Designing a nanobody against an acyl carrier protein

A largely helical surface that mixes small nonpolar side chains with acids and amides poses a chemical problem: a binder must cover the greasy parts without stranding polar groups away from water. The target here, an acyl carrier protein from Nocardiaceae, presented such a surface to a 123-residue nanobody.

Target sequence: MATQFTLEDLRRILREGSGDSAGLDGDFAEIEFETLGYESLALLETTSRIKREFGVTLDDDAVVAATTPQQLVDLVNTALLADAQAP

Starting nanobody: QVQLQESGGGLVQAGSSLRLACAATGSITNFALMGWYRQAPGKQRGMVAIIFSKGVANYADSVKGRFTISRDNAKNTVYLQMNSLKPEDTATYYCHALSSNYTSSSDTYELYWGQGTQVTVSS

A model of the two together, with the target as the first chain:
């Protein structure tokens, strides 16, 4: 099981699901998903791939609140670390 | 190194309000995400609310409309306003903060937890 989710992991998953990679070639971390051309349905599909591949528990409502790639990466890493670190 | 200190827990009657605060002290002052988890005895730990540094917040369905999270980035403090408390809100509430080092050659993430503060809601 991976210990970290990265922007490169997200780039890969977005490319596999959507196919439109033009905005993904550069530094895309702070470009809003809507500006990159990704709508809510595409992000829900991306989230489903993340949950499956990384074994992480994510609330679909929480993912919608992440409007940029960096926010989504931060959210996923919080969930991964929380699963590994019981209070 | 970072310490998270919760305050504001207690014993209250159903329908009451409480405000939790969590102050982060130490060498790290720029958290990408802060929030609250809670755990009742015999239950799995669950997310209550999270807030990004730019102020976007998200909530568990069970607390939407009753709880409000906010943060003061200058003080590295996150708040949870809990209204219309119910007995099922009884739990230990844990503050958490995610730090990341985006300025290094690789991104790294650290998740910090507070000691927990007890909230007990009696009927």
């Amino acid at each position: 099981m991976a210990t970290q989710f990265t922007l490169e992991d997200l780039r890969r998953i977005l490319r596999e699901g959507s196919g439109d990679s033009a905005g993904l070639d550069g530094d895309f971390a702070e470009i809003e998903f809507e500006t990159l051309g990704y709508e809510s349905l595409a992000l829900l599909e991306t989230t489903s791939r993340i949950k499956r591949e990384f074994g992480v528990t994510l609330d679909d409502d929480a993912v919608v609140a992440a409007t940029t790639p960096q926010q989504l990466v931060d959210l996923v890493n919080t969930a991964l670390l929380a699963d590994a670190q019981a209070p | 190194q970072v310490q998270l200190q919760e305050s504001g827990g207690g014993l209250v009657q159903a329908g009451s309000s409480l405000r939790l605060a969590c102050a982060a002290t130490g060498s790290i002052t720029n958290f990408a995400l802060m929030g609250w988890y809670r755990q009742a005895p015999g239950k799995q730990r669950g997310m209550v609310a999270i807030i990004f540094s730019k102020g976007v917040a998200n909530y568990a369905d069970s607390v939407k409309g009753r709880f409000t999270i906010s943060r003061d980035n200058a003080k590295n403090t996150v708040y949870l306003q809990m209204n219309s408390l119910k007995p099922e809100d009884t739990a230990t509430y844990y503050c958490h903060a995610l730090s990341s080092n985006y300025t290094s050659s690789s991104d790294t993430y650290e998740l910090y937890w507070g000691q927990g503060t007890q909230v007990t809601v009696s009927s």

All structures were predicted, and every effect on binding was a computer model's judgement of the interface rather than a measurement. Residues are numbered sequentially along each chain, without an antibody numbering scheme. Substitutions were always in the nanobody, and each design was made from and compared with the baseline, the best design up to that point.

At the start, the three binding loops (CDR1, CDR2 and CDR3) and part of the framework lay mainly against target residues 61 to 87, with CDR3 also reaching target Gln4.

Design 1. The substitution p.Thr108Ile replaced a CDR3 threonine that only grazed target Gln4. The modelled interaction was essentially unchanged, and the baseline stayed. Isoleucine made the same marginal contact, suggesting that extra hydrophobic surface had little to cover here.

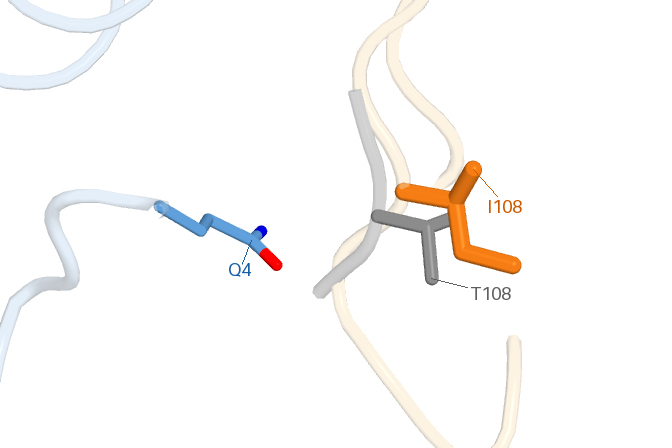
The p.Thr108Ile substitution beside target Gln4, with the old side chain in gray, the new one in orange and target residues in blue. These views use one predicted model apiece and draw its polar contacts as dashes; the discussion ignores those that don't recur across predictions.

Design 2. Two CDR3 leucines changed together, through p.Leu98His and p.Leu111Tyr. Leu98 had rested against target Asp74, and Leu111 against target Thr78, Leu81 and Ala82. The pair was expected to hurt badly and was discarded. No reliable binding pose emerged. Both replacements put rigid rings with polar groups where aliphatic chains had been, but their effects could not be separated.

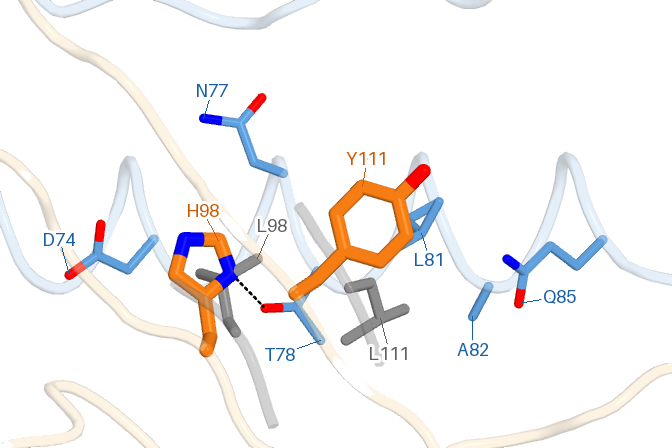
The p.Leu98His and p.Leu111Tyr substitutions with target Asp74, Thr78, Leu81 and Ala82.

Design 3. In CDR1, p.Leu33Phe exchanged a leucine that touched target Leu75. The modelled interaction became far weaker, so leucine remained. The nanobody could no longer be placed with confidence. Since both side chains are hydrophobic, shape was the likelier cause: a broad, flat ring may not have fitted against the target helix.

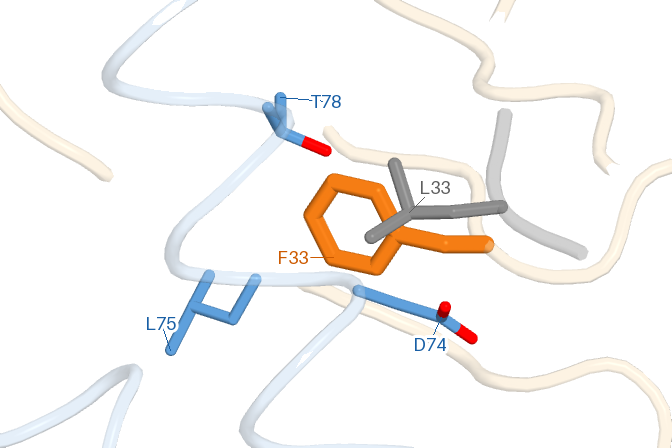
The p.Leu33Phe substitution near target Asp74, Leu75 and Thr78.

Design 4. The CDR2 substitution p.Phe52Trp enlarged a ring that lay across target Ala65, Ala66 and Gln71. It was expected to help, and this design became the baseline. Tryptophan kept those contacts and added a hydrogen bond to the backbone of target Gln71, although binder Tyr109 lost its packing against target Asp74. Alanines leave a helix surface accessible, which probably suited an indole that could both cover them and donate a hydrogen bond.

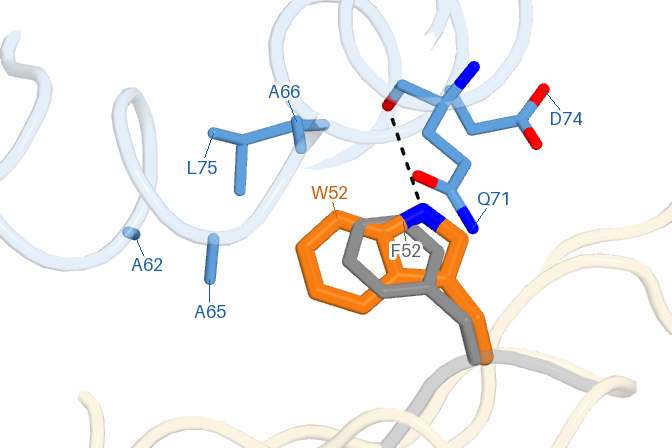
The p.Phe52Trp substitution with target Ala62, Ala65, Ala66, Gln71 and Leu75.

Design 5. Four substitutions came together: p.Trp52Tyr, p.His96Ser, p.Leu98Ala and p.Tyr109His. Trp52 had made the contacts just described, while in CDR3 His96 had brushed target Thr78, Leu98 had touched target Asp74, and Tyr109 had hydrogen-bonded to target Gln70 and lain against Val73 and Asn77. The modelled interaction got weaker, and none was kept. Tyr52 lost target Ala65 and the backbone bond, Ser96 had no lasting contact, and Ala98 only skimmed target Thr78. His109 touched target Asp74 and bonded to Asn77. Every replacement was smaller, so reduced packing may have outweighed the contacts gained, which included a bond from binder Arg45 to the backbone of target Gln85.

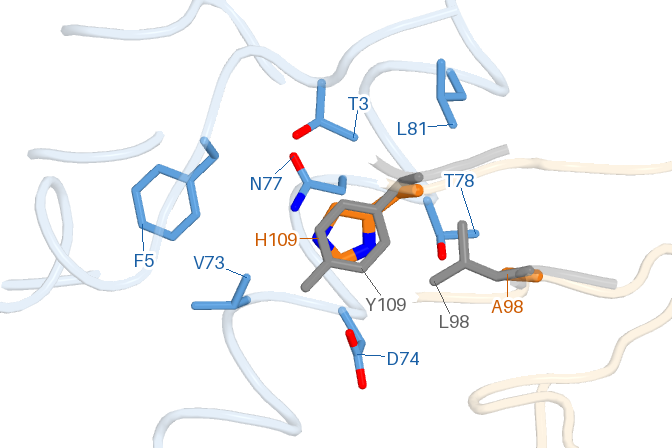
The p.Tyr109His and p.Leu98Ala substitutions near target Val73, Asp74, Asn77 and Thr78.

Design 6. Ser100 in CDR3 had no consistent contact with the target, and p.Ser100Arg gave this position a long, positively charged side chain. The modelled interaction got stronger, and arginine entered the baseline. It lay along target Gln70 and formed a salt bridge with target Asp74. The likely advantage was reach combined with charge, engaging a carboxylate that serine had left alone.

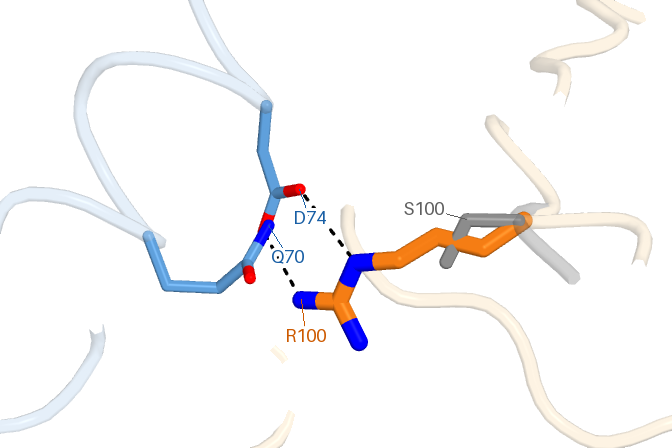
The p.Ser100Arg substitution with target Gln70 and Asp74.

Design 7. The CDR1 substitution p.Ala32His changed an alanine that was only just in contact with target Asp74. It was expected to hurt and was dropped. Histidine made no closer contact, and the salt bridge between binder Arg100 and target Asp74 disappeared. The larger ring may have disturbed that pairing while offering nothing in return.

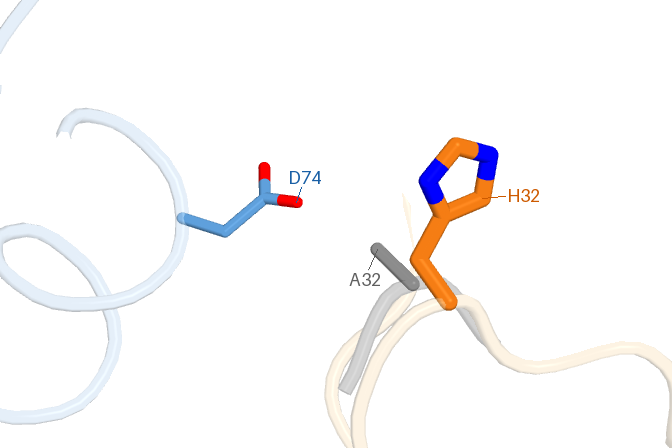
The p.Ala32His substitution beside target Asp74.

Design 8. The next design combined p.Leu33Tyr and p.Arg100Asn. In this baseline Leu33 touched target Asp74, and Arg100 held its contacts with target Gln70 and Asp74. The modelled interaction weakened sharply, leaving the baseline in place. No dependable pose was found. Neutral asparagine could not form a salt bridge, and tyrosine brought a ring back to position 33, where phenylalanine alone had been enough to lose the pose. Either could have contributed.

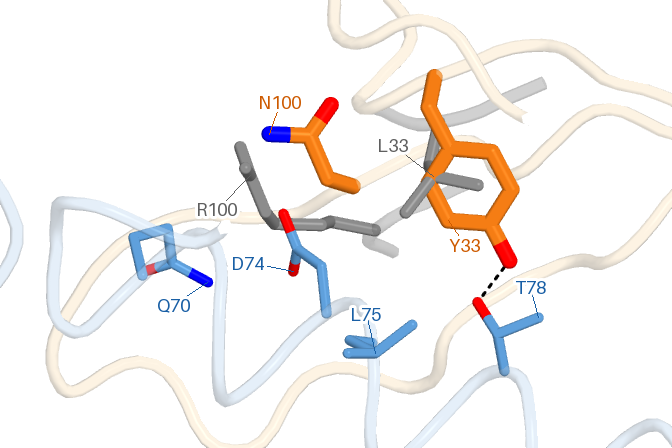
The p.Leu33Tyr and p.Arg100Asn substitutions near target Gln70, Asp74, Leu75 and Thr78.

Design 9. With p.Tyr109Phe, CDR3 lost a hydroxyl group from a residue that had hydrogen-bonded to target Gln70 and Asp74 and pressed against Val73, Asp74 and Asn77. The change was expected to help and was carried forward. Phenylalanine gave up those bonds but stayed against target Val73 and Asn77. New packing appeared between binder Leu33 and target Thr78, binder Leu98 and target Asn77, and binder Arg100 and target Asp74. Removing the hydroxyl may have let these neighbours settle more closely, which apparently mattered more than its bonds.

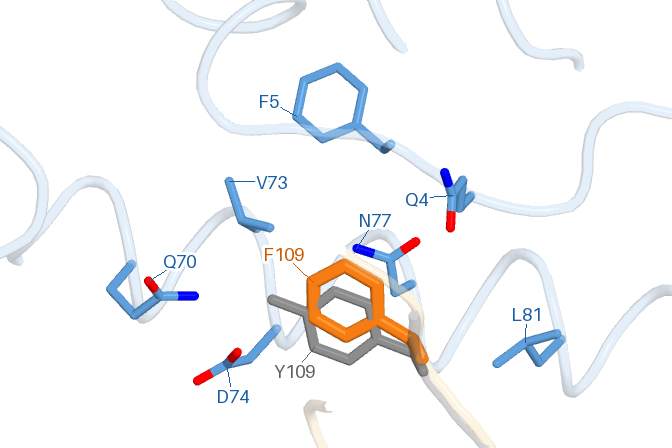
The p.Tyr109Phe substitution with target Gln70, Val73, Asp74 and Asn77.

Design 10. The substitution p.Arg100Tyr replaced the arginine that lay against target Gln70 and Asp74 and paired with the latter's charge. The modelled interaction got weaker, so arginine stayed. Tyrosine found no stable partner, and binder Tyr102 also lost its hydrogen bond and packing with target Gln70. Bulk alone was apparently no substitute for a flexible, charged side chain.

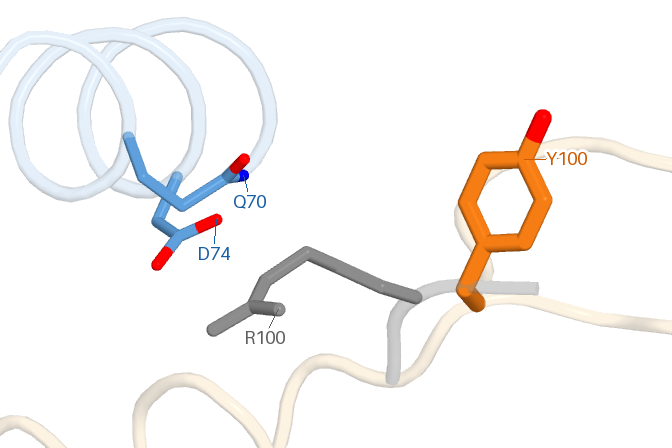
The p.Arg100Tyr substitution near target Gln70 and Asp74.

Design 11. In CDR3, p.Asp107Glu lengthened an acidic residue that made a backbone hydrogen bond with target Gln4. It was expected to make little difference and was not adopted. Glutamate kept that bond and gained one to target Gln70, while binder Tyr102 lost its hold on the same glutamine. One partner for target Gln70 seemed simply to have replaced another.

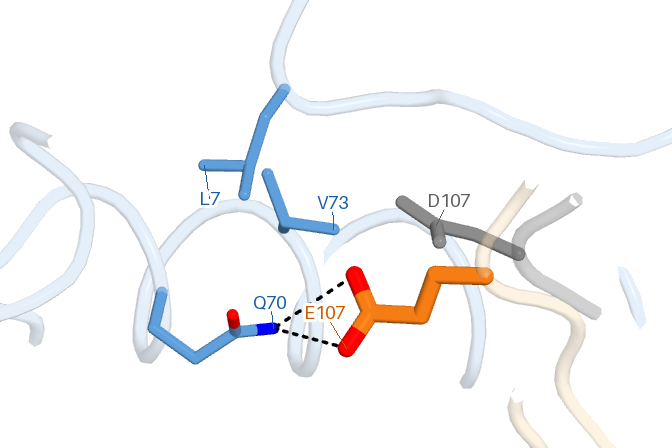
The p.Asp107Glu substitution with target Leu7, Gln70 and Val73.

Design 12. The substitution p.Leu111Glu introduced a carboxylate where leucine had covered target Leu81 and Ala82. This was expected to hurt severely, and the baseline stood. The prediction gave no trustworthy pose. A charge pressed against this nonpolar patch would lose water without gaining a partner, and the target's overall acidity may have added repulsion.

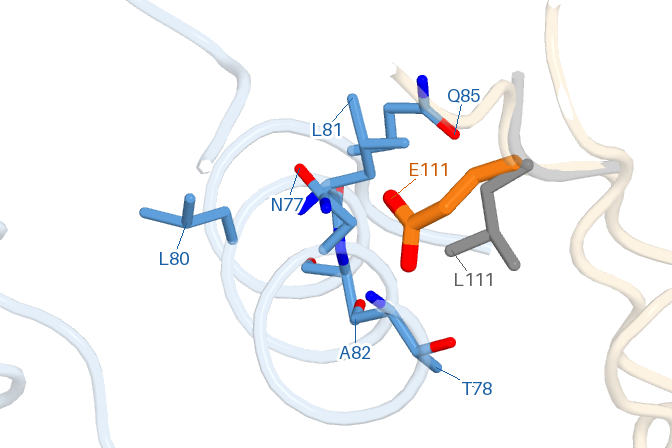
The p.Leu111Glu variant laid onto the earlier design's pose, near target Thr78, Leu81, Ala82 and Gln85.

Design 13. Here p.Leu33Ile was paired with p.Leu111Phe. Leu33 had most recently touched target Thr78, and Leu111 target Leu81 and Ala82. The modelled interaction strengthened, and both substitutions joined the baseline. Ile33 met target Asp74, while Phe111 spread over target Thr78, Leu81, Ala82 and Gln85 and made a backbone hydrogen bond with Gln85. Binder Ala32, Tyr37 and Trp52 gained contact with target Asp74, Ala82 and Leu75, respectively, and Arg100 kept its salt bridge despite looser packing. Broader nonpolar coverage at position 111 was a plausible explanation, but neither substitution was tested alone.

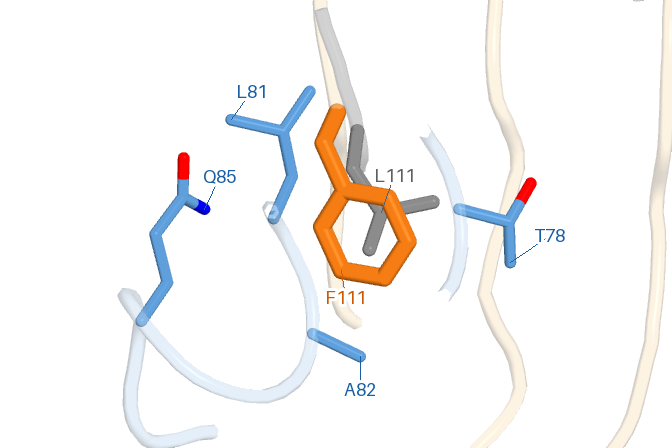
The p.Leu111Phe substitution with target Thr78, Leu81, Ala82 and Gln85.

Design 14. The substitution p.Leu98Val shortened a side chain that lay against target Asp74 and Asn77. The modelled interaction was much weaker, and leucine was retained. The complex had no well-defined pose. Lost reach was probably not the whole reason, because the still smaller alanine had allowed a pose in design 5, albeit among other changes. Valine's branching next to the backbone may also have disturbed CDR3.

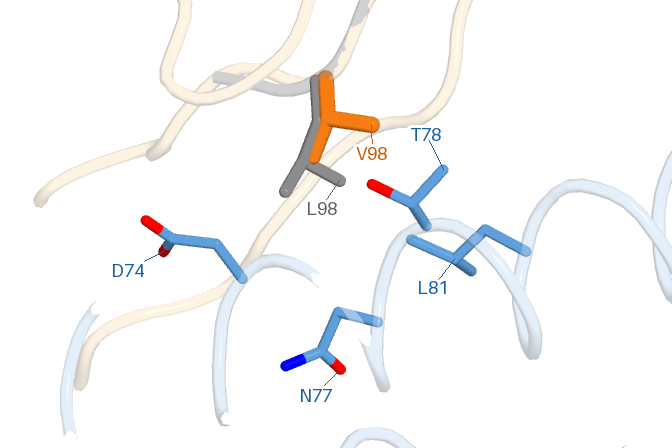
The p.Leu98Val variant laid onto the earlier design's pose, near target Asp74, Asn77, Thr78 and Leu81.

Design 15. The substitutions p.Leu98His and p.Arg100Lys changed two neighbours of target Asp74. Leu98 had touched it and target Asn77, and Arg100 had formed the salt bridge while resting on target Gln70. Together they were expected to hurt greatly, and neither was kept. The pose was again unresolved. Lysine preserved the charge but lacked arginine's flat guanidinium group. However, histidine at 98 had also been present when design 2 lost its pose, so lysine could not be judged separately.

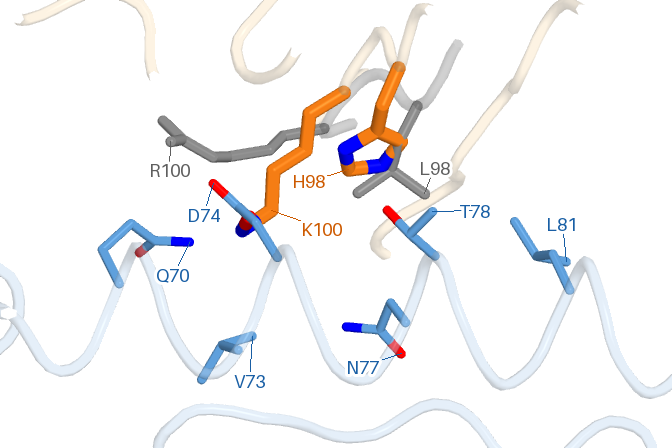
The p.Leu98His and p.Arg100Lys substitutions near target Gln70, Asp74 and Asn77.

Design 16. This design carried p.Trp52Leu, p.Leu98Ser, p.Phe109Tyr and p.Phe111Leu. Trp52 had covered target Ala65, Ala66, Gln71 and Leu75, and Leu98 target Asp74 and Asn77. Phe109 had touched target Gln4, Val73 and Asn77, and Phe111 the patch from target Thr78 to Gln85. The modelled interaction became far weaker, and the set was rejected. No convincing pose remained. Nonpolar surface had shrunk at positions 52, 98 and 111, and the hydroxyl had returned at 109, so the damage may have been cumulative.

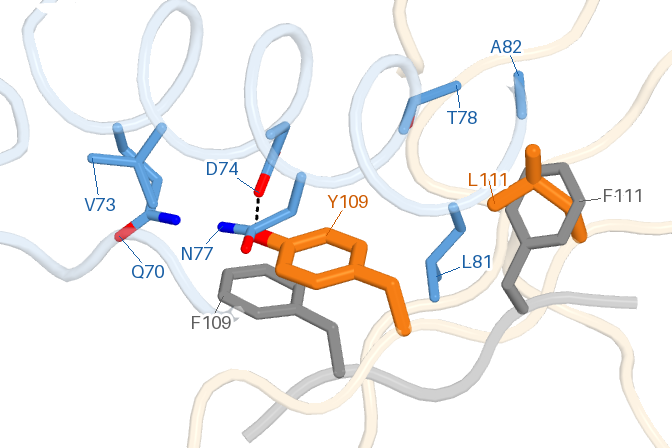
The p.Phe109Tyr and p.Phe111Leu substitutions near target Val73, Asn77, Thr78, Leu81 and Ala82.

Design 17. In CDR2, p.Val56Ile and p.Asn58Ala were combined with p.Tyr102Ser and p.Phe109Trp in CDR3. Val56 had grazed target Ala65 and Gln71, and Asn58 had bonded to target Asp59 while touching target Asp61 and Ala62. Tyr102 had bonded to target Gln70, and Phe109 had lain against target Gln4, Val73 and Asn77. The combination was expected to help and became the baseline. Ile56 settled against target Ala65 and Ala58 against target Ala62, whereas Ser102 made no steady contact. Trp109 kept the earlier packing, reached target Thr6 and hydrogen-bonded to target Asp74. Binder Trp52 extended to target Ala62, although binder Lys54 lost a salt bridge with target Glu30. Better nonpolar fit may have outweighed the lost polar bonds, but no single substitution could be credited.

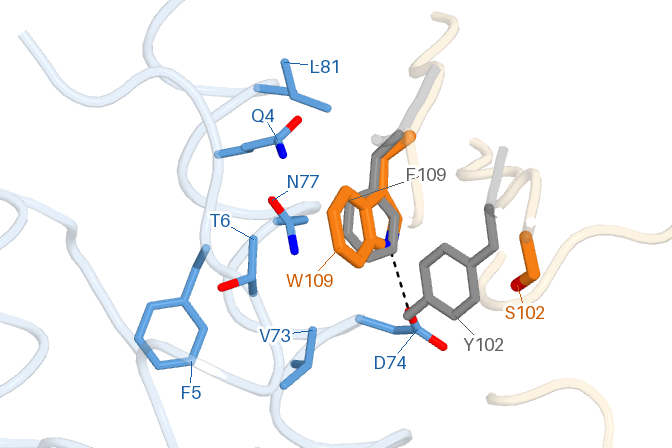
The p.Phe109Trp and p.Tyr102Ser substitutions with target Gln4, Thr6, Val73, Asp74 and Asn77.

Design 17 was the best overall, with a confidently predicted interface and a modelled interaction far stronger than at the start. It carried p.Leu33Ile, p.Phe52Trp, p.Val56Ile, p.Asn58Ala, p.Ser100Arg, p.Tyr102Ser, p.Tyr109Trp and p.Leu111Phe.

Final nanobody: QVQLQESGGGLVQAGSSLRLACAATGSITNFAIMGWYRQAPGKQRGMVAIIWSKGIAAYADSVKGRFTISRDNAKNTVYLQMNSLKPEDTATYYCHALSRNSTSSSDTWEFYWGQGTQVTVSS

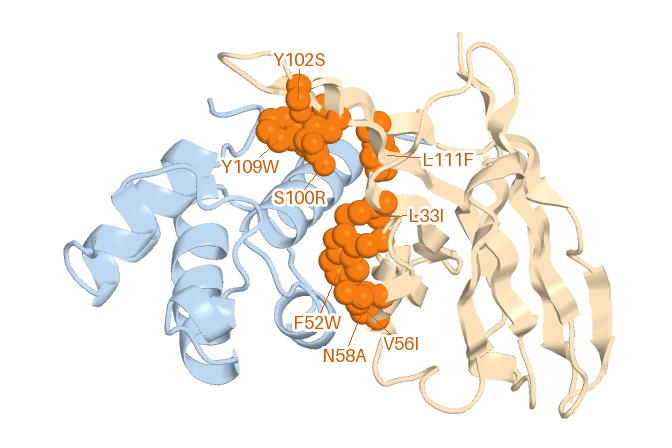
The final complex, with the target in pale blue, the nanobody in pale orange and side chains that differ from the start as orange spheres.

For this target, the predictions favored large hydrophobic rings at three binder positions: tryptophan at 52 over the target's alanine-rich patch and Gln71, phenylalanine or tryptophan at 109 beside target Val73 and Asn77, and phenylalanine at 111 over target Leu81 and Ala82, the last supported only in combination. Around target Asp74 they favored arginine at binder position 100, leucine at 98, an aliphatic residue at 33 and a small one at 32. Framework residues Tyr37, Arg45 and Trp113 held the target's C-terminal end and were never varied, while the changes tried at binder positions 107 and 108 mattered little. The predictions argued against a ring at 33, valine at 98, a negative charge at 111 and changes that broke the salt bridge to target Asp74.